Q: The target is a DUF3168 domain-containing protein from Bacillota: MTLIEQIAYYLHENNIGIFDPTGVTGNIFLATVPDKPDQCIAIFPAGGTQSNGKLAYDNPNIQIWIRGSNNPITGMVKAQDIYDLLHGFYQSRFYPDGNYILDCLGQQSAPISIGKDSQGRFEFSLNFKIEHQNINRRNS

The starting design is a 63-residue minibinder: DEKEENIEFINDAFEEFKESGDYSKRDARIFASFFEQMVDEDEELFEEYGEEVLELLEEAEEN

Predicted structure:
């Protein structure tokens, strides 16, 4: 299970949205931003360093895109809820038997407004730097 | 332009706050946090909108 998939389950369990691992339904998506539903969340791998491989740790970055409605407050509040949930996540796991997260830190003091798309839906962005223990190396 | 996108967000958010009248103290505080981040990149936004943001926060605290 990838880190972004573990985060999607964590958002679902905390009532942020609905994650369907098939990608057909719900409003939390991995590595894609579909045209529908209007209000959705997309989680992207955003690079990071793999240099901690020698120490069985990785420092991936992730980006979360949030599309709200034509009402800018809807997406703004959703983005902040995600920020508050993830920022400062410390010495725990997003998903049972998942990666051990040493910390998860937002790269800004608040989510970023990206403006609105051609349909007038407001979009927001979050960027997190994560340090985690690699579970595969734990079992080898 | 990022400045134009920020101005559009600010104006549309104020329109919603004024029209809705059904916003929480938390909504107002979240908006102020977004605004502060925008001001860090463009100080003129504070001169133009700062009083309106403070009024929004004061009104939210009274509800």

How does it sit?

A: Its first two helices lie against the target. Binder F9, F17, I30, F31 and F34 cover a hydrophobic patch that includes target P72, I73, M76, F122 and F124. Around it, binder E8 and D12 form salt bridges with target K116, and binder R26 with target D81 and D84. All structures and outcomes here are computed predictions, plausible but untested by experiment.

Q: What happens with E to L at position 16, F to V at 31 and M to S at 38?

A: The modelled interaction gets much weaker, with no reliable placement of the binder. E16 rests against target N71 and I73, F31 against target M76, and M38 grazes target S113. Smaller side chains may leave M76 exposed.

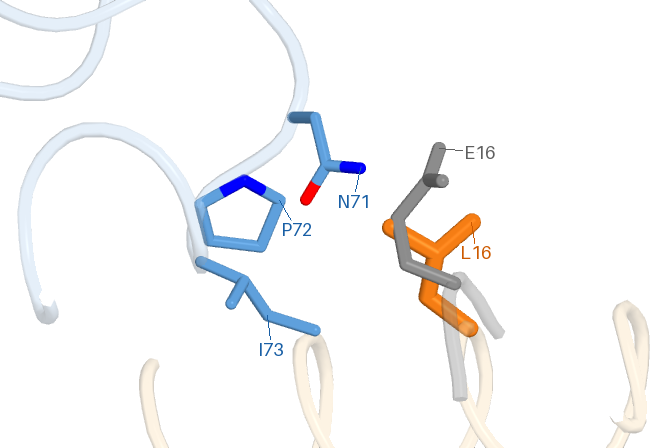
E to L at binder position 16 near target N71, P72 and I73, with the old side chain gray, the new orange and target residues blue. Dashes in these pictures mark polar contacts in a single prediction; the discussion ignores those that don't recur across predictions.

Q: And E to T at position 5, Q to S at 37 and E to K at 51?

A: This candidate is far inferior by the score, its position uncertain. E5 lies on target G115, Q37 hydrogen-bonds to the backbone of target A110 and P111, and E51 has no lasting contact. No single cause stands out.

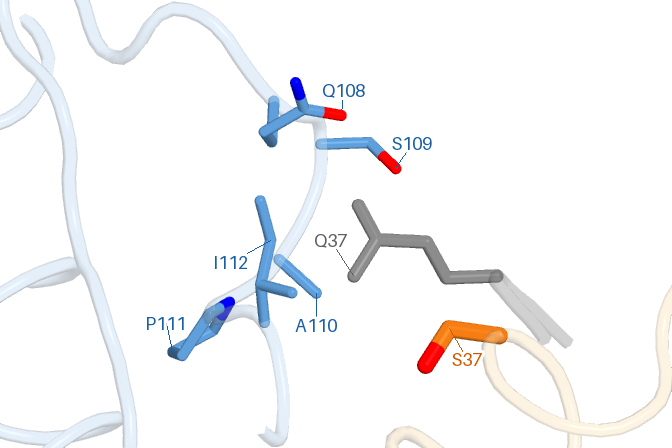
Q to S at position 37, near target S109, A110 and P111.

Q: What about E to Y at position 16, F to I at 17 and R to Q at 26?

A: Predicted binding weakens sharply, and no dependable pose emerges. Both E16 and F17 touch target I73, while neutral glutamine cannot replace R26's salt bridges, so two areas may suffer together.

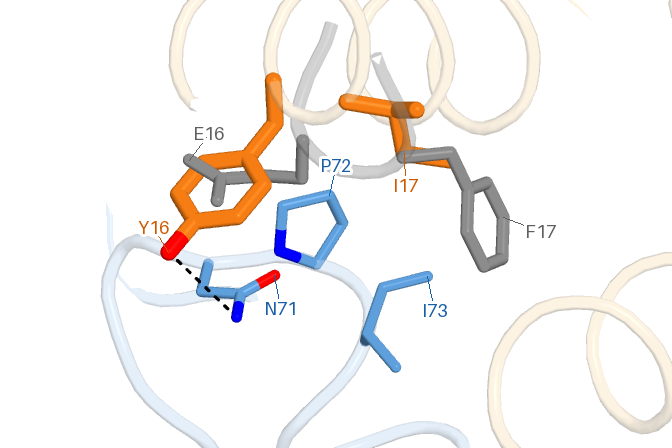
E to Y at 16 and F to I at 17, near target N71, P72 and I73.

Q: How about F to V at position 9, I to N at 30 and F to Y at 34?

A: The modelled interaction is far weaker, without a settled pose. All three parent residues touch target M76. Shrinking one and adding polar groups to the others probably disrupts the hydrophobic center.

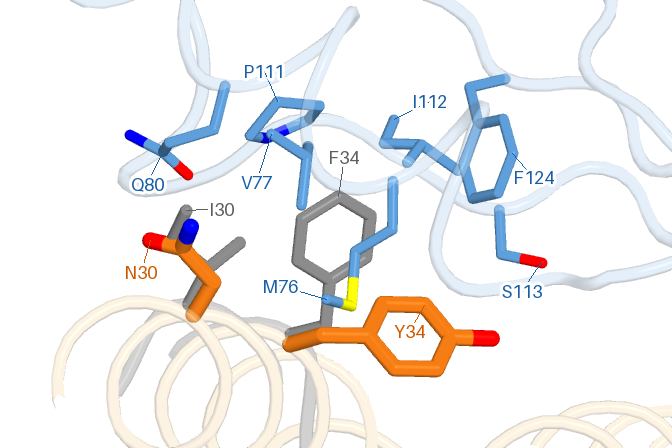
F to Y at 34 and I to N at 30, overlaid on the earlier pose near target M76, V77 and P111.

Q: What of E to D at position 8, F to Y at 31 and M to N at 38?

A: By the score it is far inferior, and cannot be placed reliably. Shorter aspartate may reach target K116 poorly, and tyrosine's hydroxyl may suit the surroundings of target M76 badly.

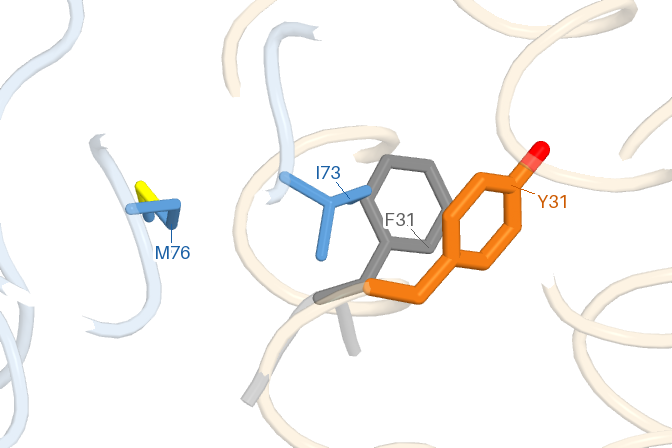
F to Y at position 31, near target I73 and M76.

Q: Suppose E to W at position 5, E to Q at 8 and Q to M at 37?

A: The modelled interaction weakens greatly, leaving the pose unclear. Position 8 loses the charge that pairs with target K116, methionine lacks Q37's hydrogen-bonding amide, and tryptophan adds bulk by target G115. Any could contribute.

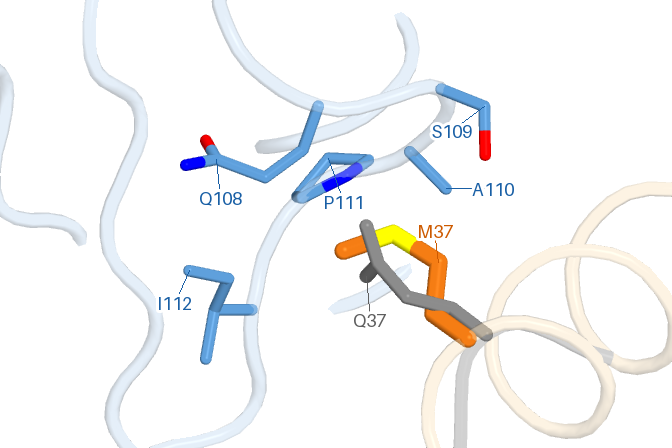
Q to M at position 37, near target S109, A110 and P111.

Q: And A to T at position 13 with G to E at 21?

A: The modelled interaction gets stronger, and this becomes the parent sequence. Position 13 still only brushes target P72 and I73, and loop position 21 stays free of the target, so the contacts do not explain the gain.

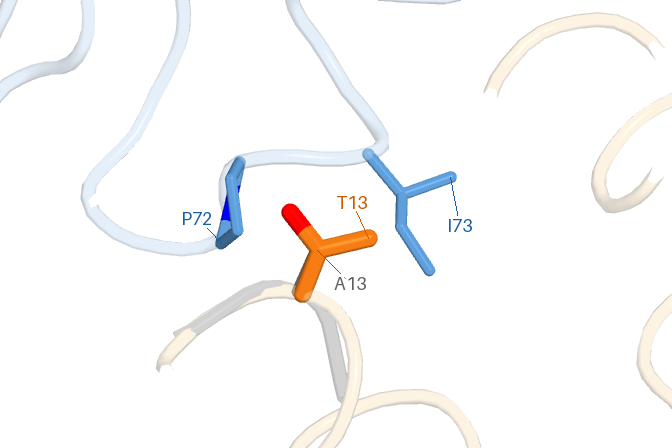
A to T at position 13, near target P72 and I73.

Q: What follows from E to K at position 5, E to K at 8 and I to S at 30?

A: Much weaker predicted binding, with no trustworthy pose. Lysine at 8 would repel target K116, and small, polar serine is unlikely to replace I30 against target M76, V77 and Q80.

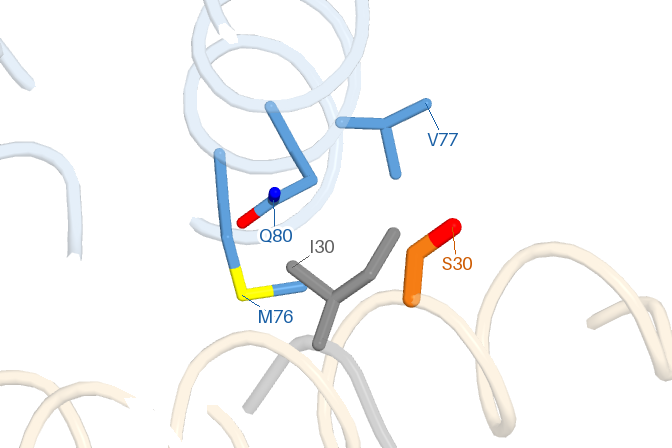
I to S at position 30, near target M76, V77 and Q80.

Q: How about N to D at position 6, E to Q at 8 and F to M at 9?

A: The candidate is far inferior by the score, with its placement in doubt. N6 only skims target S113, but E8's salt bridge goes, as does F9's ring against target P72, M76, F122 and F124. Those losses seem the likelier causes.

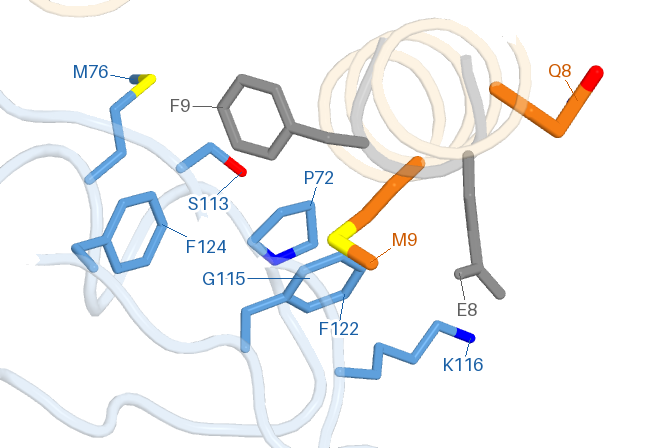
F to M at 9 and E to Q at 8, overlaid on the earlier pose near target M76, K116, F122 and F124.

Q: And E to L at position 16 with D to R at 27?

A: The modelled interaction becomes much weaker, and no pose is convincing. Leucine removes the polar group beside target N71, while arginine puts a long, positive side chain where D27 skims target I73, M76 and V77. Either may matter.

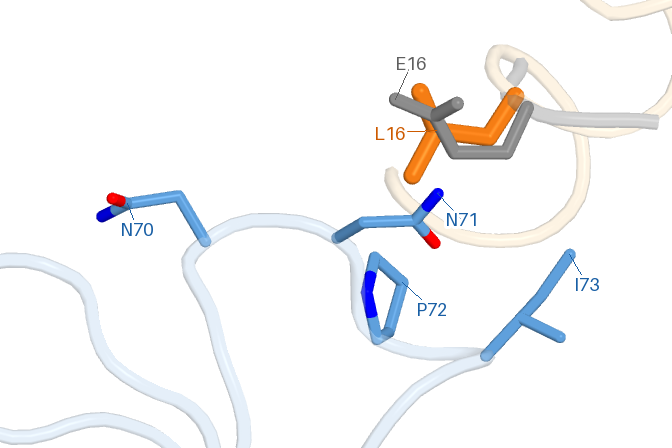
E to L at position 16, near target N71, P72 and I73.

Q: What about N to S at position 11, S to Q at 20 and F to V at 34?

A: This is superior by the score and becomes the parent sequence. V34 keeps target M76 and P111 but gives up target F124. Q20 newly brushes target I73, and position 11 stays out of contact. A ring at 34 appears unnecessary, though no substitution earns sole credit.

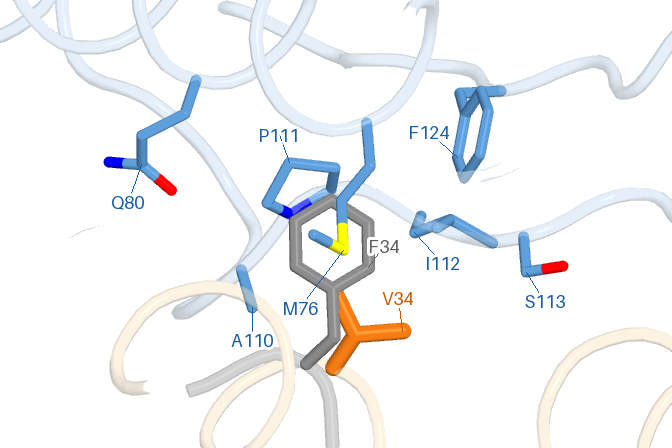
F to V at position 34, near target M76, P111 and F124.

Q: And E to H at position 16 with R to K at 26?

A: The modelled interaction gets weaker. H16 loses both the hydrogen bond E16 now makes to target N71 and the contact with target I73. K26 pairs with target D81 but not D84, perhaps because arginine's broader tip spans two carboxylates more easily.

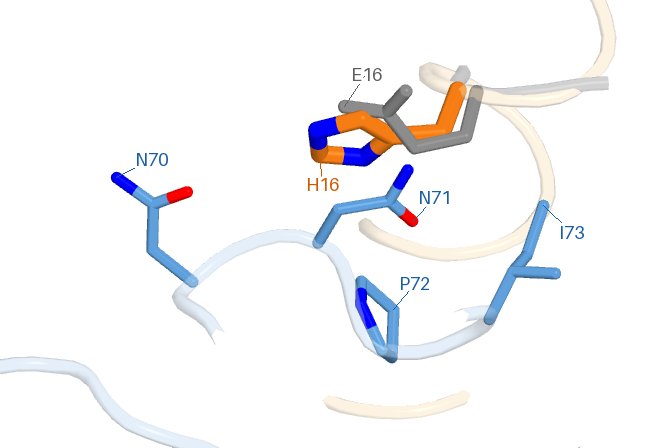
E to H at position 16, near target N71, P72 and I73.

Q: What about E to W at position 8 and Q to W at 37?

A: Predicted binding drops steeply, with no clear pose. Tryptophan cannot form E8's salt bridge to target K116, and may be too bulky where Q37 hydrogen-bonds along target S109, A110 and P111.

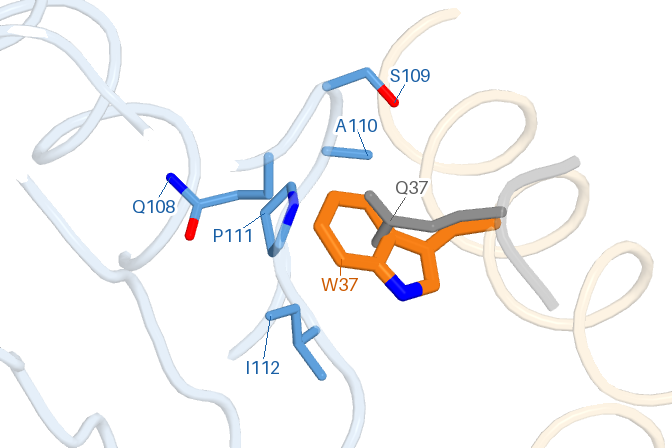
Q to W at position 37, overlaid on the earlier pose near target S109, A110 and P111.

Q: Suppose E to R at position 16 and F to H at 31?

A: It is far inferior by the score and lacks a reliable pose. Arginine cannot accept a hydrogen bond from target N71 as glutamate can, and polar histidine probably suits target M76 less than phenylalanine does.

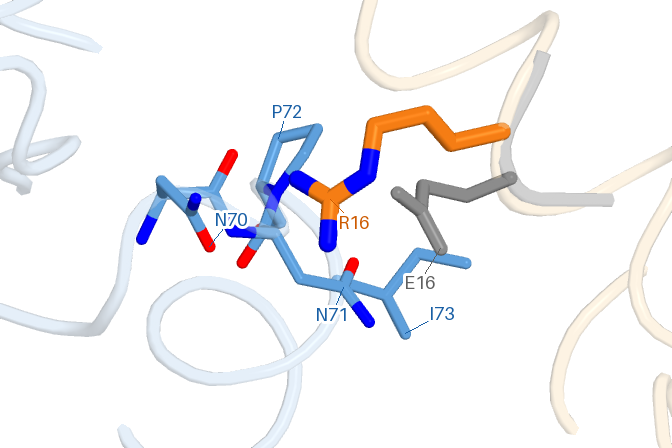
E to R at position 16, overlaid on the earlier pose near target N71, P72 and I73.

Q: And N to W at position 6, D to E at 27 and S to K at 33?

A: The modelled interaction is about unchanged, so the parent sequence stays. W6 gains a hydrogen bond to the backbone of target S113, E27 settles against target I73, and K33 grazes target Q80, S109 and A110. These additions bring no net benefit.

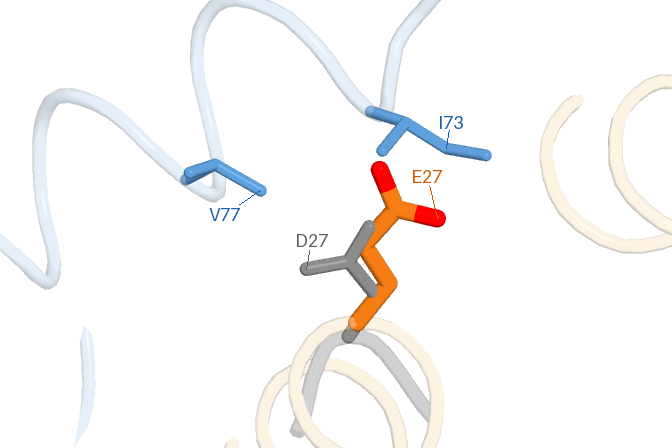
D to E at position 27, near target I73 and V77.

Q: How about E to Y at position 5, D to E at 12 and Q to K at 37?

A: The modelled interaction is much weaker, its geometry uncertain. Larger side chains may crowd target G115 from position 5 and target P72 and F122 from 12, while lysine replaces Q37's amide beside the target loop.

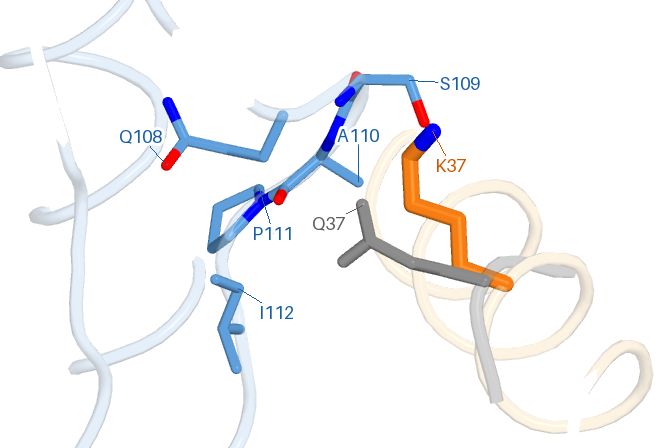
Q to K at position 37, overlaid on the earlier pose near target S109, A110 and P111.

Q: What about E to T at position 5, D to A at 12 and Y to V at 23?

A: Predicted binding gets stronger, making this the parent sequence. A12 loses the salt bridge to target K116 but stays against target P72 and F122, which may prefer a nonpolar neighbor. T5 only skims target I114 and G115, and position 23 has no lasting contact. The effects cannot be separated.

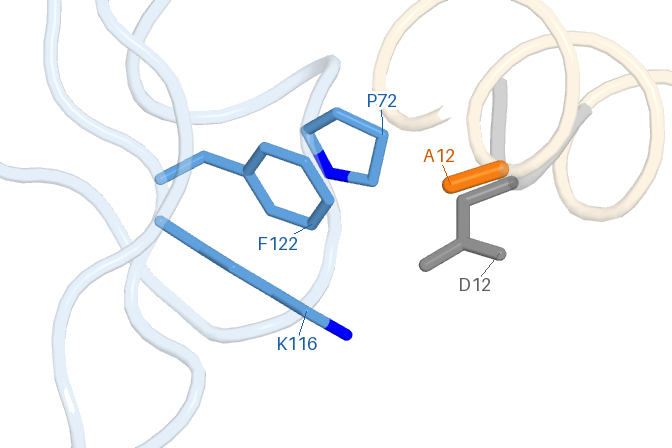
D to A at position 12, near target P72, K116 and F122.

Q: And F to L at position 9 with D to N at 27?

A: The candidate is inferior by the score. L9 keeps F9's hydrophobic partners but loses target S113, and N27 stays on target I73. Elsewhere binder T5 and T13 gain contacts, while binder E8, E16 and Q37 lose some, suggesting that the helices shift around the smaller leucine.

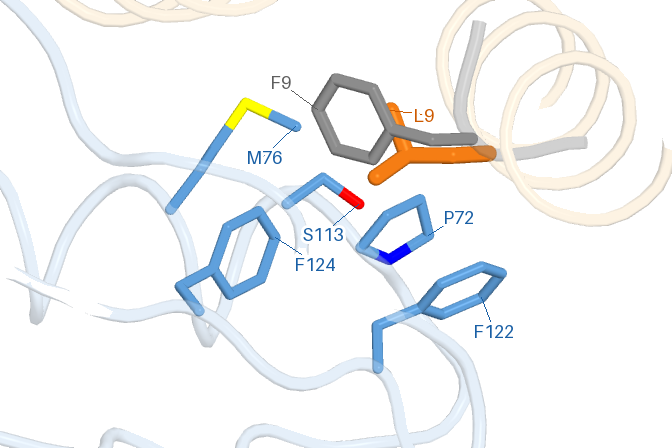
F to L at position 9, near target P72, M76, S113, F122 and F124.

Q: What of D to S at position 1, N to W at 6 and Q to S at 37?

A: The modelled interaction stays about level, and the parent sequence is kept. S37 loses Q37's hydrogen bonds to the target loop, W6 gains one to the backbone of target S113, and position 1 stays clear. Gain and loss may cancel.

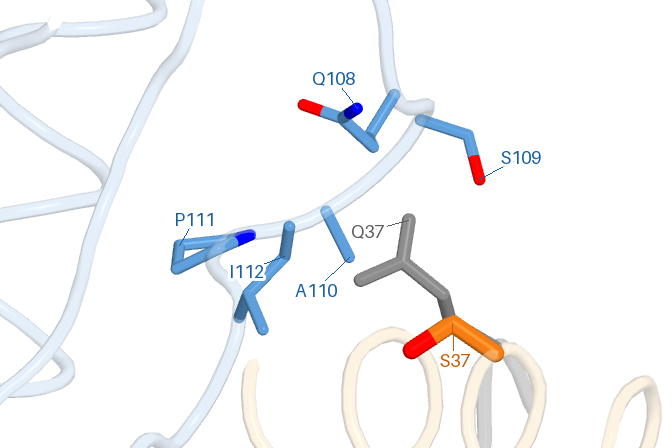
Q to S at position 37, near target S109, A110 and P111.

Q: Which design is best overall?

A: The parent sequence carrying T5, S11, A12, T13, Q20, E21, V23 and V34: DEKETNIEFISATFEEFKEQEDVSKRDARIFASVFEQMVDEDEELFEEYGEEVLELLEEAEEN

Its modelled interaction is far stronger than the starting design's, and its interface is predicted with confidence.

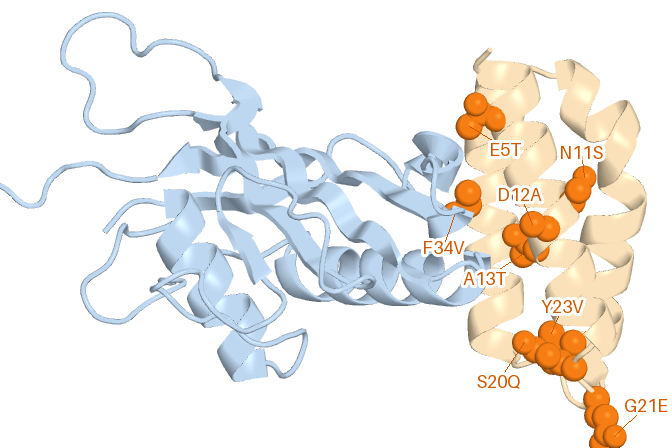
The final complex, target pale blue and binder pale orange, with side chains that differ from the start as orange spheres.

Q: What does this target want from a binder?

A: The predictions favor a hydrophobic center: binder F9 against target P72, M76, F122 and F124, binder F17 on target I73, and binder I30, F31 and V34 around target M76. Small nonpolar side chains work at 12 and 34.

At the rim they favor binder E8 for target K116, binder E16 for target N71, and binder R26 for both target D81 and D84. Binder Q37 hydrogen-bonds to the target's loop backbone, though serine is tolerated in one combination.

They argue against shrinking F9, making 30 or 31 polar, or replacing E8, E16 or R26. Since every candidate combines substitutions, these preferences are inferences.